The target is the protein-export chaperone SecB from Exiguobacterium.

Target sequence: MKKLKFGRYRVEQLTFNQEDDFYDEESIKISMGSHVELIDEESAVVSIICGLESEDEKFNLFIRVSGEFLVEDDDSTENITGITNEMLLRRNSISILFPYVRSAVSQVTSIGYNAPIVLPPINVLEFIDKSKEEEPEK

Starting binder sequence: DLERIRRLVRELRNAQTDEERIRIAEELIEAARPRIAGIIGPENSVEAYFEAKDALRLARKRVAAQ

This is the structural model for those sequences.
């Protein structure tokens, strides 16, 4: 049975700017992306980036969070068909890391503000697909 | 395209004057923005977009303070 182990995570970068008199909550735009860097067959470093900005440009936030992931396989009697290390490292890693990003954004935006900004739920497969720089199969 | 975005990021980081930073940042924003459809976009485009927005904000503030 393959298990995905989540090691440690880090906030690699955080930039937060707000004008002193910012109270415009009408249109915060959220932009996100992710990257998976396979280190070897059993491990990866996964990052998620998130940028927030207001329409009036008086508020912006950018954060990069990375996490370390390792696949462990302790199945001594069974070959798990259809589940690969790469599938775990590319897909399940995002599901594990994203809540930490959501929490960080909420905490940062709530410290100096009246209401925290909470990142919306994501579809992991869609997130991975749209985060690619290109290289569609075509 | 991605290579143009990468080149503009390097030029922005190496710019010597705030006038250059403003010009390059505006071009980079225009190059990166269309690649970010909705909430999710390619990592390098999202990163470049926000780096350019921050550089633009800071450069404009310095020019205004003169």
């Amino acid at each position: 049975m393959k298990k995905l182990k989540f090691g440690r995570y880090r906030v690699e970068q955080l930039t937060f700017n707000q004008e002193d008199d910012f109270y415009d909550e009408e249109s915060i735009k959220i932009s996100m992306g992710s990257h998976v860097e396979l280190i070897d067959e059993e491990s990866a470093v996964v990052s998620i980036i998130c940028g927030l900005e207001s329409e009036d440009e008086k508020f912006n936030l950018f954060i990069r969070v990375s996490g370390e992931f390792l696949v462990e396989d302790d199945d001594s009697t069974e070959n798990i068909t259809g589940i690969t290390n790469e599938m775990l490292l590319r897909r399940n890693s995002i599901s594990i890391l994203f809540p930490y990003v959501r929490s960080a954004v909420s905490q940062v935006t709530s410290i100096g503000y009246n209401a925290p900004i909470v990142l919306p739920p994501i579809n992991v497969l869609e997130f991975i697909d749209k985060s690619k720089e290109e290289e569609p199969e075509k | 395209d991605l290579e143009r975005i990468r080149r503009l990021v390097r030029e922005l980081r190496n710019a010597q004057t705030d006038e250059e930073r403003i010009r390059i940042a505006e071009e980079l924003i225009e190059a990166a923005r269309p690649r970010i459809a909705g909430i999710i976009g390619p990592e390098n485009s999202v990163e470049a977009y926000f780096e350019a927005k921050d550089a633009l904000r800071l450069a404009r503030k310095r020019v205004a303070a003169q």

All structures and outcomes are computed rather than measured, with each effect drawn from a comparison of predicted interfaces.

## Variant 1: Arg57Glu

The binder replacement Arg57Glu counts as a predicted loss for binding against the starting design, which remains the incumbent, or best design so far. Arg57, in helix 3, lies against target Asn17 and hydrogen-bonds to it. With glutamate, the binder cannot be placed reliably. Repulsion from nearby target Glu19 is one possible cause.

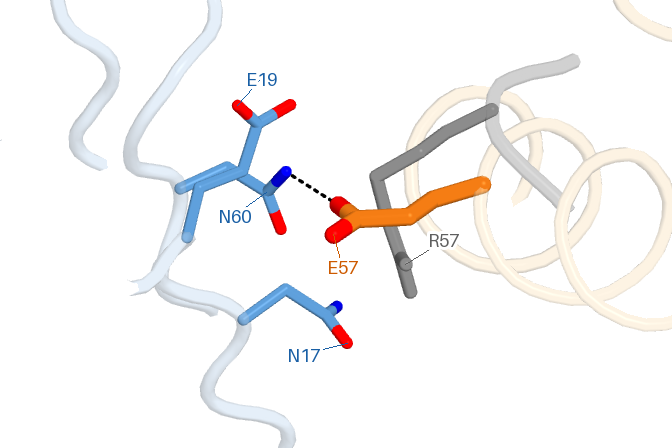
Arg57Glu is shown near target Asn17, Glu19 and Asn60, with the old side chain gray, the new one orange and target residues blue. The close-ups each come from a single predicted structure, whose polar contacts are dashed; some don't hold up in repeat predictions, and the text doesn't count them.

## Variant 2: Gly41Glu

The modelled effect of Gly41Glu is to reduce binding sharply. Gly41, in the loop before helix 3, forms a backbone-to-backbone hydrogen bond with target Met32. The variant has no dependable bound structure, suggesting that this close approach needs the small size or conformational freedom of glycine.

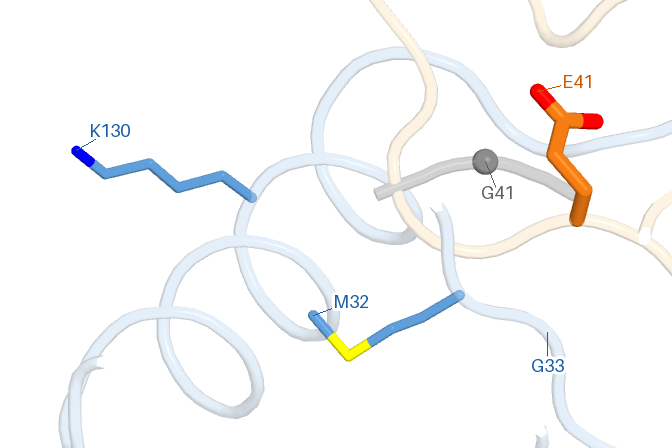
Gly41Glu is shown with target Met32, Gly33 and Lys130.

## Variant 3: Ile40Asp

In the Ile40Asp variant, the binder's predicted hold on the target is weaker. Loop residue Ile40 rests against target Phe127 and Lys130, whereas the variant's placement is uncertain. A short, charged side chain is probably a poor partner for an aromatic ring and the hydrocarbon stem of a lysine.

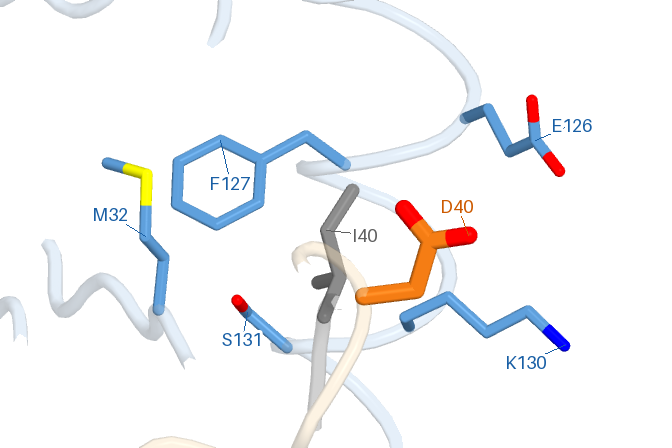
Ile40Asp is shown with target Met32, Glu126, Phe127 and Lys130.

## Variant 4: Phe50Tyr

Phe50Tyr is expected to weaken binding. From helix 3, Phe50 covers the target strand residues Ser31, Gly51, Leu52 and Phe62. Tyrosine adds only a hydroxyl, yet no well-defined complex emerges. The site may lack either room or a hydrogen-bonding partner for that group.

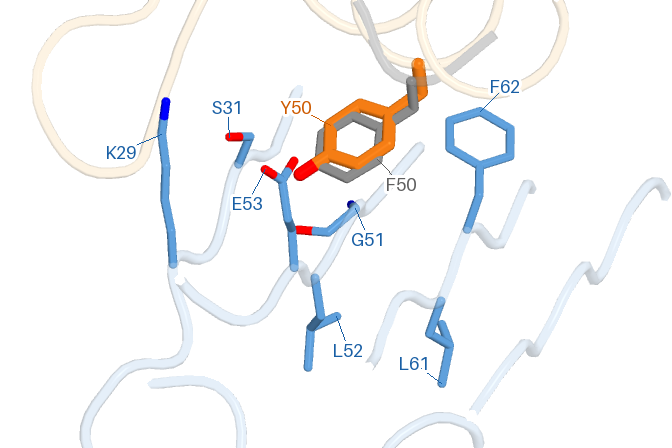
Phe50Tyr is shown with target Ser31, Gly51, Leu52 and Phe62.

## Variant 5: Ile39Ser

With Ile39Ser, the complex is predicted to be about as stable as before, and the incumbent stays. Loop residue Ile39 touches target Ile30 and Met32 and shares a backbone hydrogen bond with the latter. Serine gives up the packing but keeps the bond, implying that the main chain matters more here than the side chain.

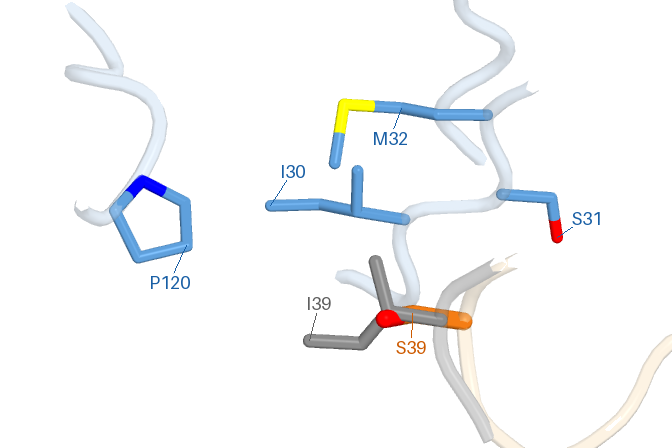
Ile39Ser is shown with target Ile30, Ser31 and Met32.

## Variant 6: Val46Arg

Val46Arg rates as a large loss for predicted binding. Val46, in helix 3, fits against target Ser31 and Ile49. The variant cannot be positioned with confidence, plausibly because a long, charged arginine crowds a space suited to a compact nonpolar group.

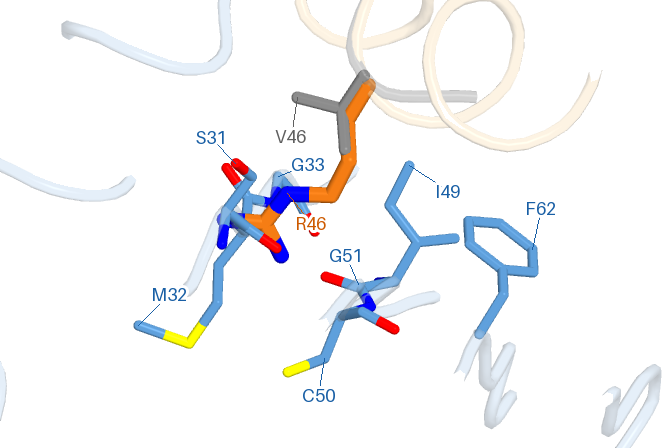
Val46Arg is laid onto the earlier design's pose, near target Ser31, Met32, Ile49 and Phe62.

## Variant 7: Ile39Val

In the model, Ile39Val essentially leaves binding as it was, and it is not kept. Like serine, valine preserves the backbone bond to target Met32 while losing the packing against target Ile30 and Met32. A backbone hydrogen bond from binder Glu43 to target Glu133 also disappears. The isoleucine side chain again appears dispensable.

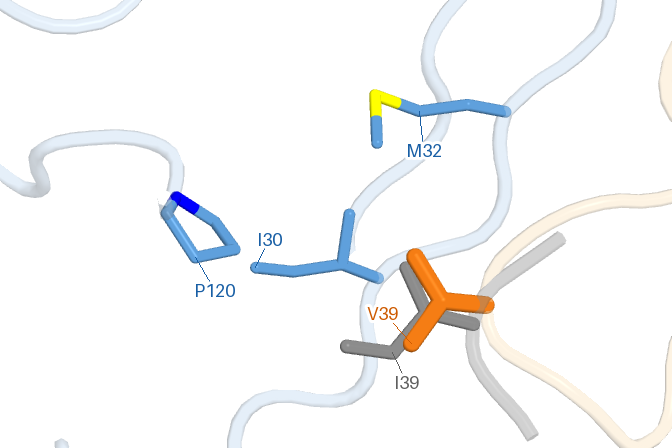
Ile39Val is shown with target Ile30, Met32 and Pro120.

## Variant 8: Phe50Ile

With Phe50Ile, the binder's computed hold on the target is far weaker. No reliable arrangement takes the place of the ring's contacts with target Ser31, Gly51, Leu52 and Phe62. Glycine leaves a strand's backbone exposed to a flat ring, and the shorter, β-branched isoleucine probably cannot cover that surface.

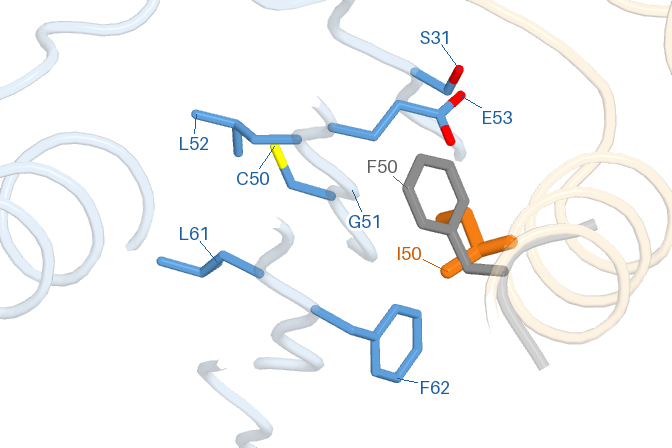
Phe50Ile is shown with target Ser31, Gly51, Leu52 and Phe62.

## Variant 9: Phe50Met

Phe50Met is expected to lower affinity, so phenylalanine stays. Methionine still reaches target Gly51, Leu52 and Phe62 but misses Ser31, and binder Arg57 loses its hydrogen bond to target Asn17. A flexible nonpolar chain seems to reproduce only part of the ring's fit.

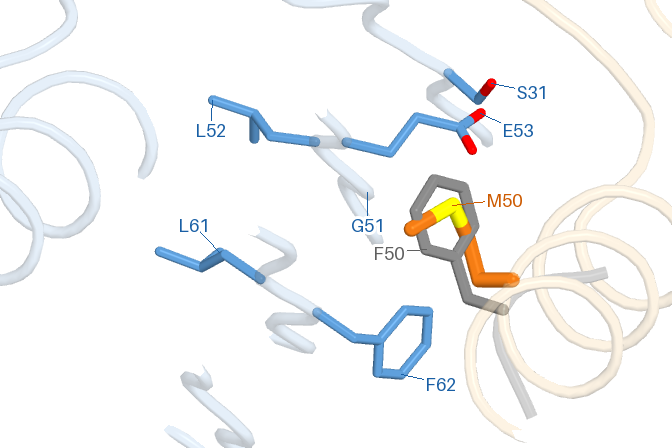
Phe50Met is shown with target Ser31, Gly51, Leu52 and Phe62.

## Variant 10: Lys53Tyr

If the binder acquires Lys53Tyr, the modelled complex is less stable. Binder Lys53, in helix 3, forms salt bridges with target Glu53 and Glu57. The variant's contacts are uncertain, but neutral tyrosine cannot form either ion pair, which likely accounts for the decline.

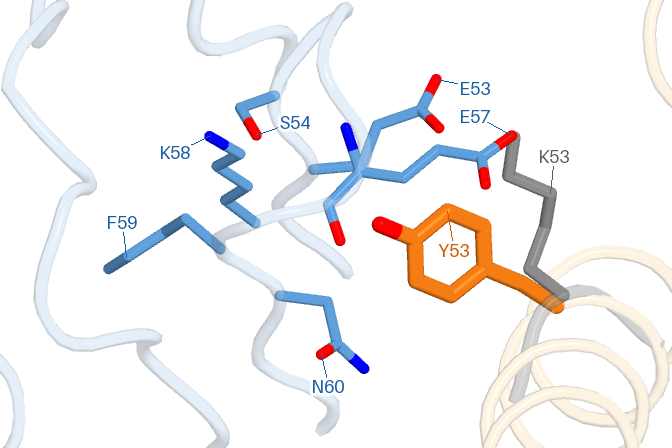
Lys53Tyr is shown with target Glu53, Glu57 and Asn60.

## Variant 11: Asn44Ser

Asn44Ser is a predicted gain for binding, and this variant becomes the incumbent. Near the start of helix 3, Asn44 leans on target Glu133 and makes a backbone hydrogen bond to it. Serine keeps that bond and trades the packing for a second one. Its short hydroxyl side chain may be better placed to meet the carboxylate. The gain comes even though binder Ile39 stops packing against target Ile30 and Met32.

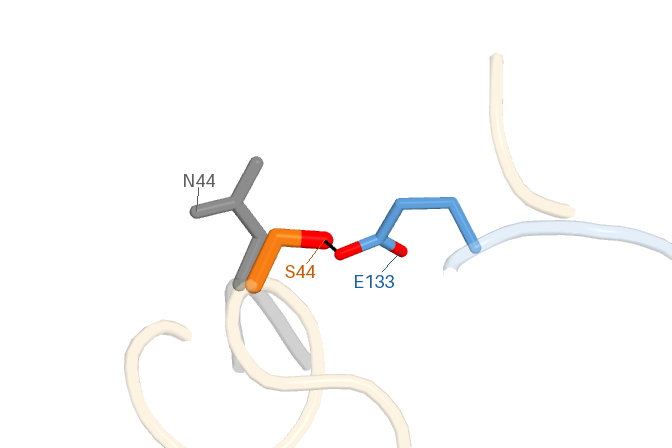
Asn44Ser is shown with target Glu133.

## Variant 12: Glu47Lys

Added to the new incumbent, Glu47Lys reduces predicted binding and is dropped. Glu47, in helix 3, forms a salt bridge with target Arg64, whereas lysine only grazes target Ile49 and Phe62. Elsewhere, binder Ile39 regains its packing, and binder Glu43 exchanges contact with target Ser34 for a hydrogen bond to target Ser47. These shifts apparently cannot offset the charge reversal beside an arginine.

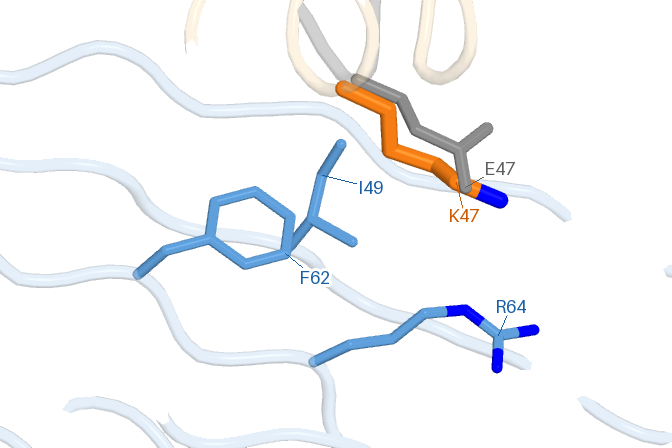
Glu47Lys is shown with target Ile49, Phe62 and Arg64.

## Variant 13: Ile40Phe

In the Ile40Phe variant, the binder's modelled hold is stronger, and the replacement joins Asn44Ser in the incumbent. Phenylalanine retains this loop position's contacts with target Phe127 and Lys130 and extends to Met32, Ile122 and Glu126. Together with the aspartate result, this suggests a largely nonpolar site that the ring fills more completely.

Neighbouring changes may contribute. Binder Ala37 and Ile39 now touch target Lys130 and Ile30, respectively, and binder Glu43 leaves target Ser34 and hydrogen-bonds to target Ser47.

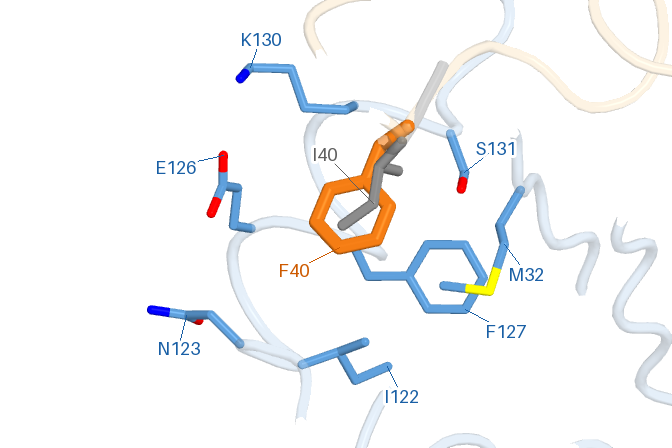
Ile40Phe is shown with target Met32, Ile122, Glu126, Phe127 and Lys130.

## Variant 14: Arg57Phe

Arg57Phe is expected to improve binding and is carried forward. In the incumbent, Arg57 only rests against target Asn17, while phenylalanine spans Asn17, Gln18 and Glu19. A neutral ring may cover this polar stretch without the repulsion that glutamate would meet.

In addition, binder Asp54 gains contact with target Thr15 and a hydrogen bond to Asn17, and binder Arg35 gains a salt bridge with target Glu134. The bond from binder Glu43 to target Ser47 is lost.

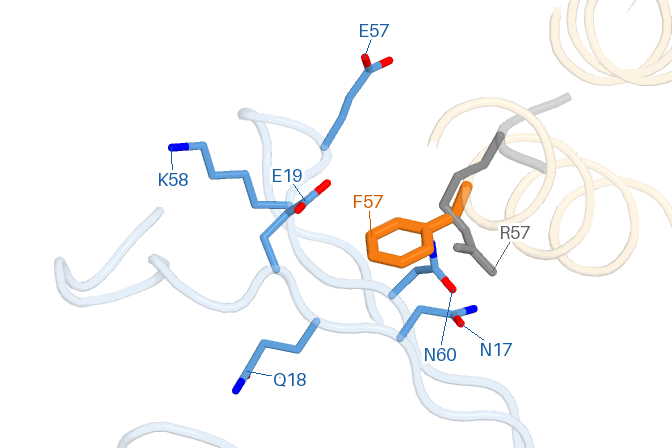
Arg57Phe is shown with target Asn17, Gln18 and Glu19.

## Variant 15: Glu43Tyr

With Glu43Tyr, the computed complex is about as stable as before, so the incumbent stands. At the start of helix 3, Glu43 contacts target His35 and Ile49 and forms a salt bridge with Arg64, but sits near the like charge of target Glu133. Tyrosine removes that repulsion, adds packing against target Gly33, Ser34 and Ser47, and makes a backbone bond with Ser131.

However, the salt bridge becomes a hydrogen bond, binder Arg35 trades its ion pair with target Glu134 for a bond to the Glu133 backbone, and binder Ala37 leaves target Lys130. Gains and losses appear to cancel.

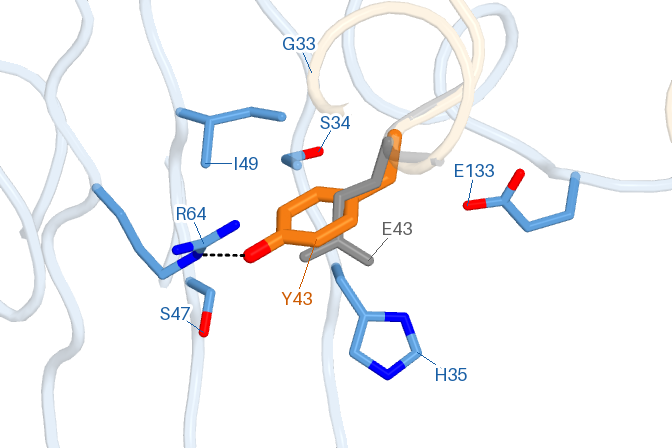
Glu43Tyr is shown with target His35, Ser47, Ile49, Arg64 and Glu133.

## Variant 16: Leu58Gln

Leu58Gln rates as neutral for predicted binding and is not adopted. Leu58, in helix 3, scarcely reaches target Asn17. Glutamine hydrogen-bonds to that residue, while binder Ala37 loses contact with target Lys130. A bond at the interface rim may add little because water competes for both partners.

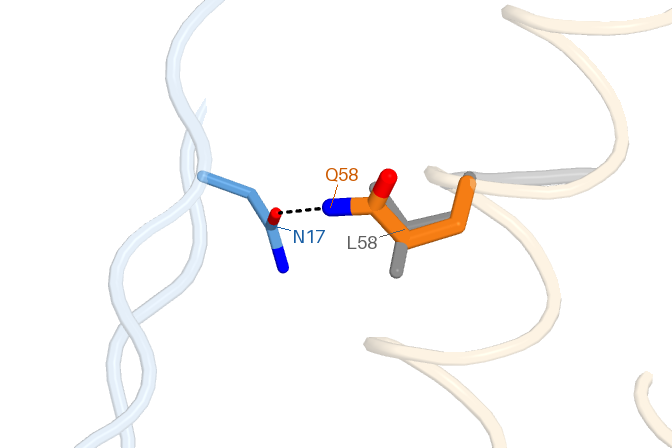
Leu58Gln is shown with target Asn17.

## Final design and target preferences

The best design combines Ile40Phe, Asn44Ser and Arg57Phe. It is predicted to bind far better than the starting design, with a confidently modelled interface.

Final binder sequence: DLERIRRLVRELRNAQTDEERIRIAEELIEAARPRIAGIFGPESSVEAYFEAKDALFLARKRVAAQ

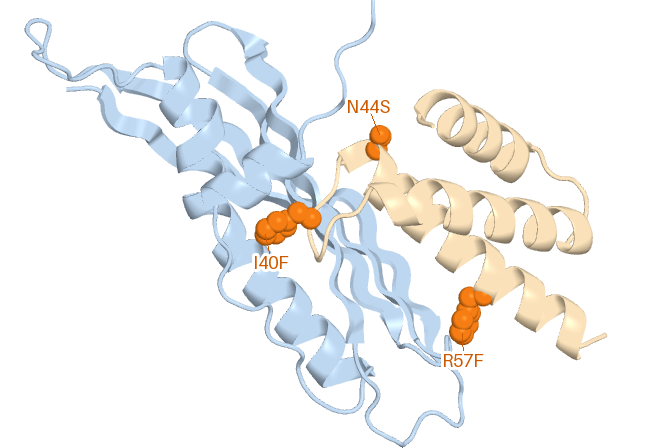
The final complex is shown with the target pale blue, the binder pale orange and the side chains that differ from the start as orange spheres.

The predictions favor a binder that engages SecB through helix 3 and the loop before it. In the loop, position 39 and Gly41 pair with the backbone of target Met32. Position 39 tolerates smaller side chains, while position 40 does best with a large nonpolar ring beside target Phe127.

Along the helix, the predictions favor compact Val46 against target Ile49, and Phe50 over target Gly51 and Phe62. Complementary charges flank this core, with binder Glu47 facing target Arg64 and binder Lys53 facing target Glu53 and Glu57. A small hydrogen-bond donor at position 44 suits target Glu133, and an aromatic ring at 57 suits target Asn17 to Glu19. Tyrosine at 43 and glutamine at 58 are tolerated, but their extra contacts bring no predicted benefit.

The costliest replacements in the models are glutamate at 41, arginine at 46 and isoleucine at 50. The predictions also disfavor tyrosine or methionine at 50, acidic side chains at 40 or 57, and breaking the salt bridges at 47 or 53.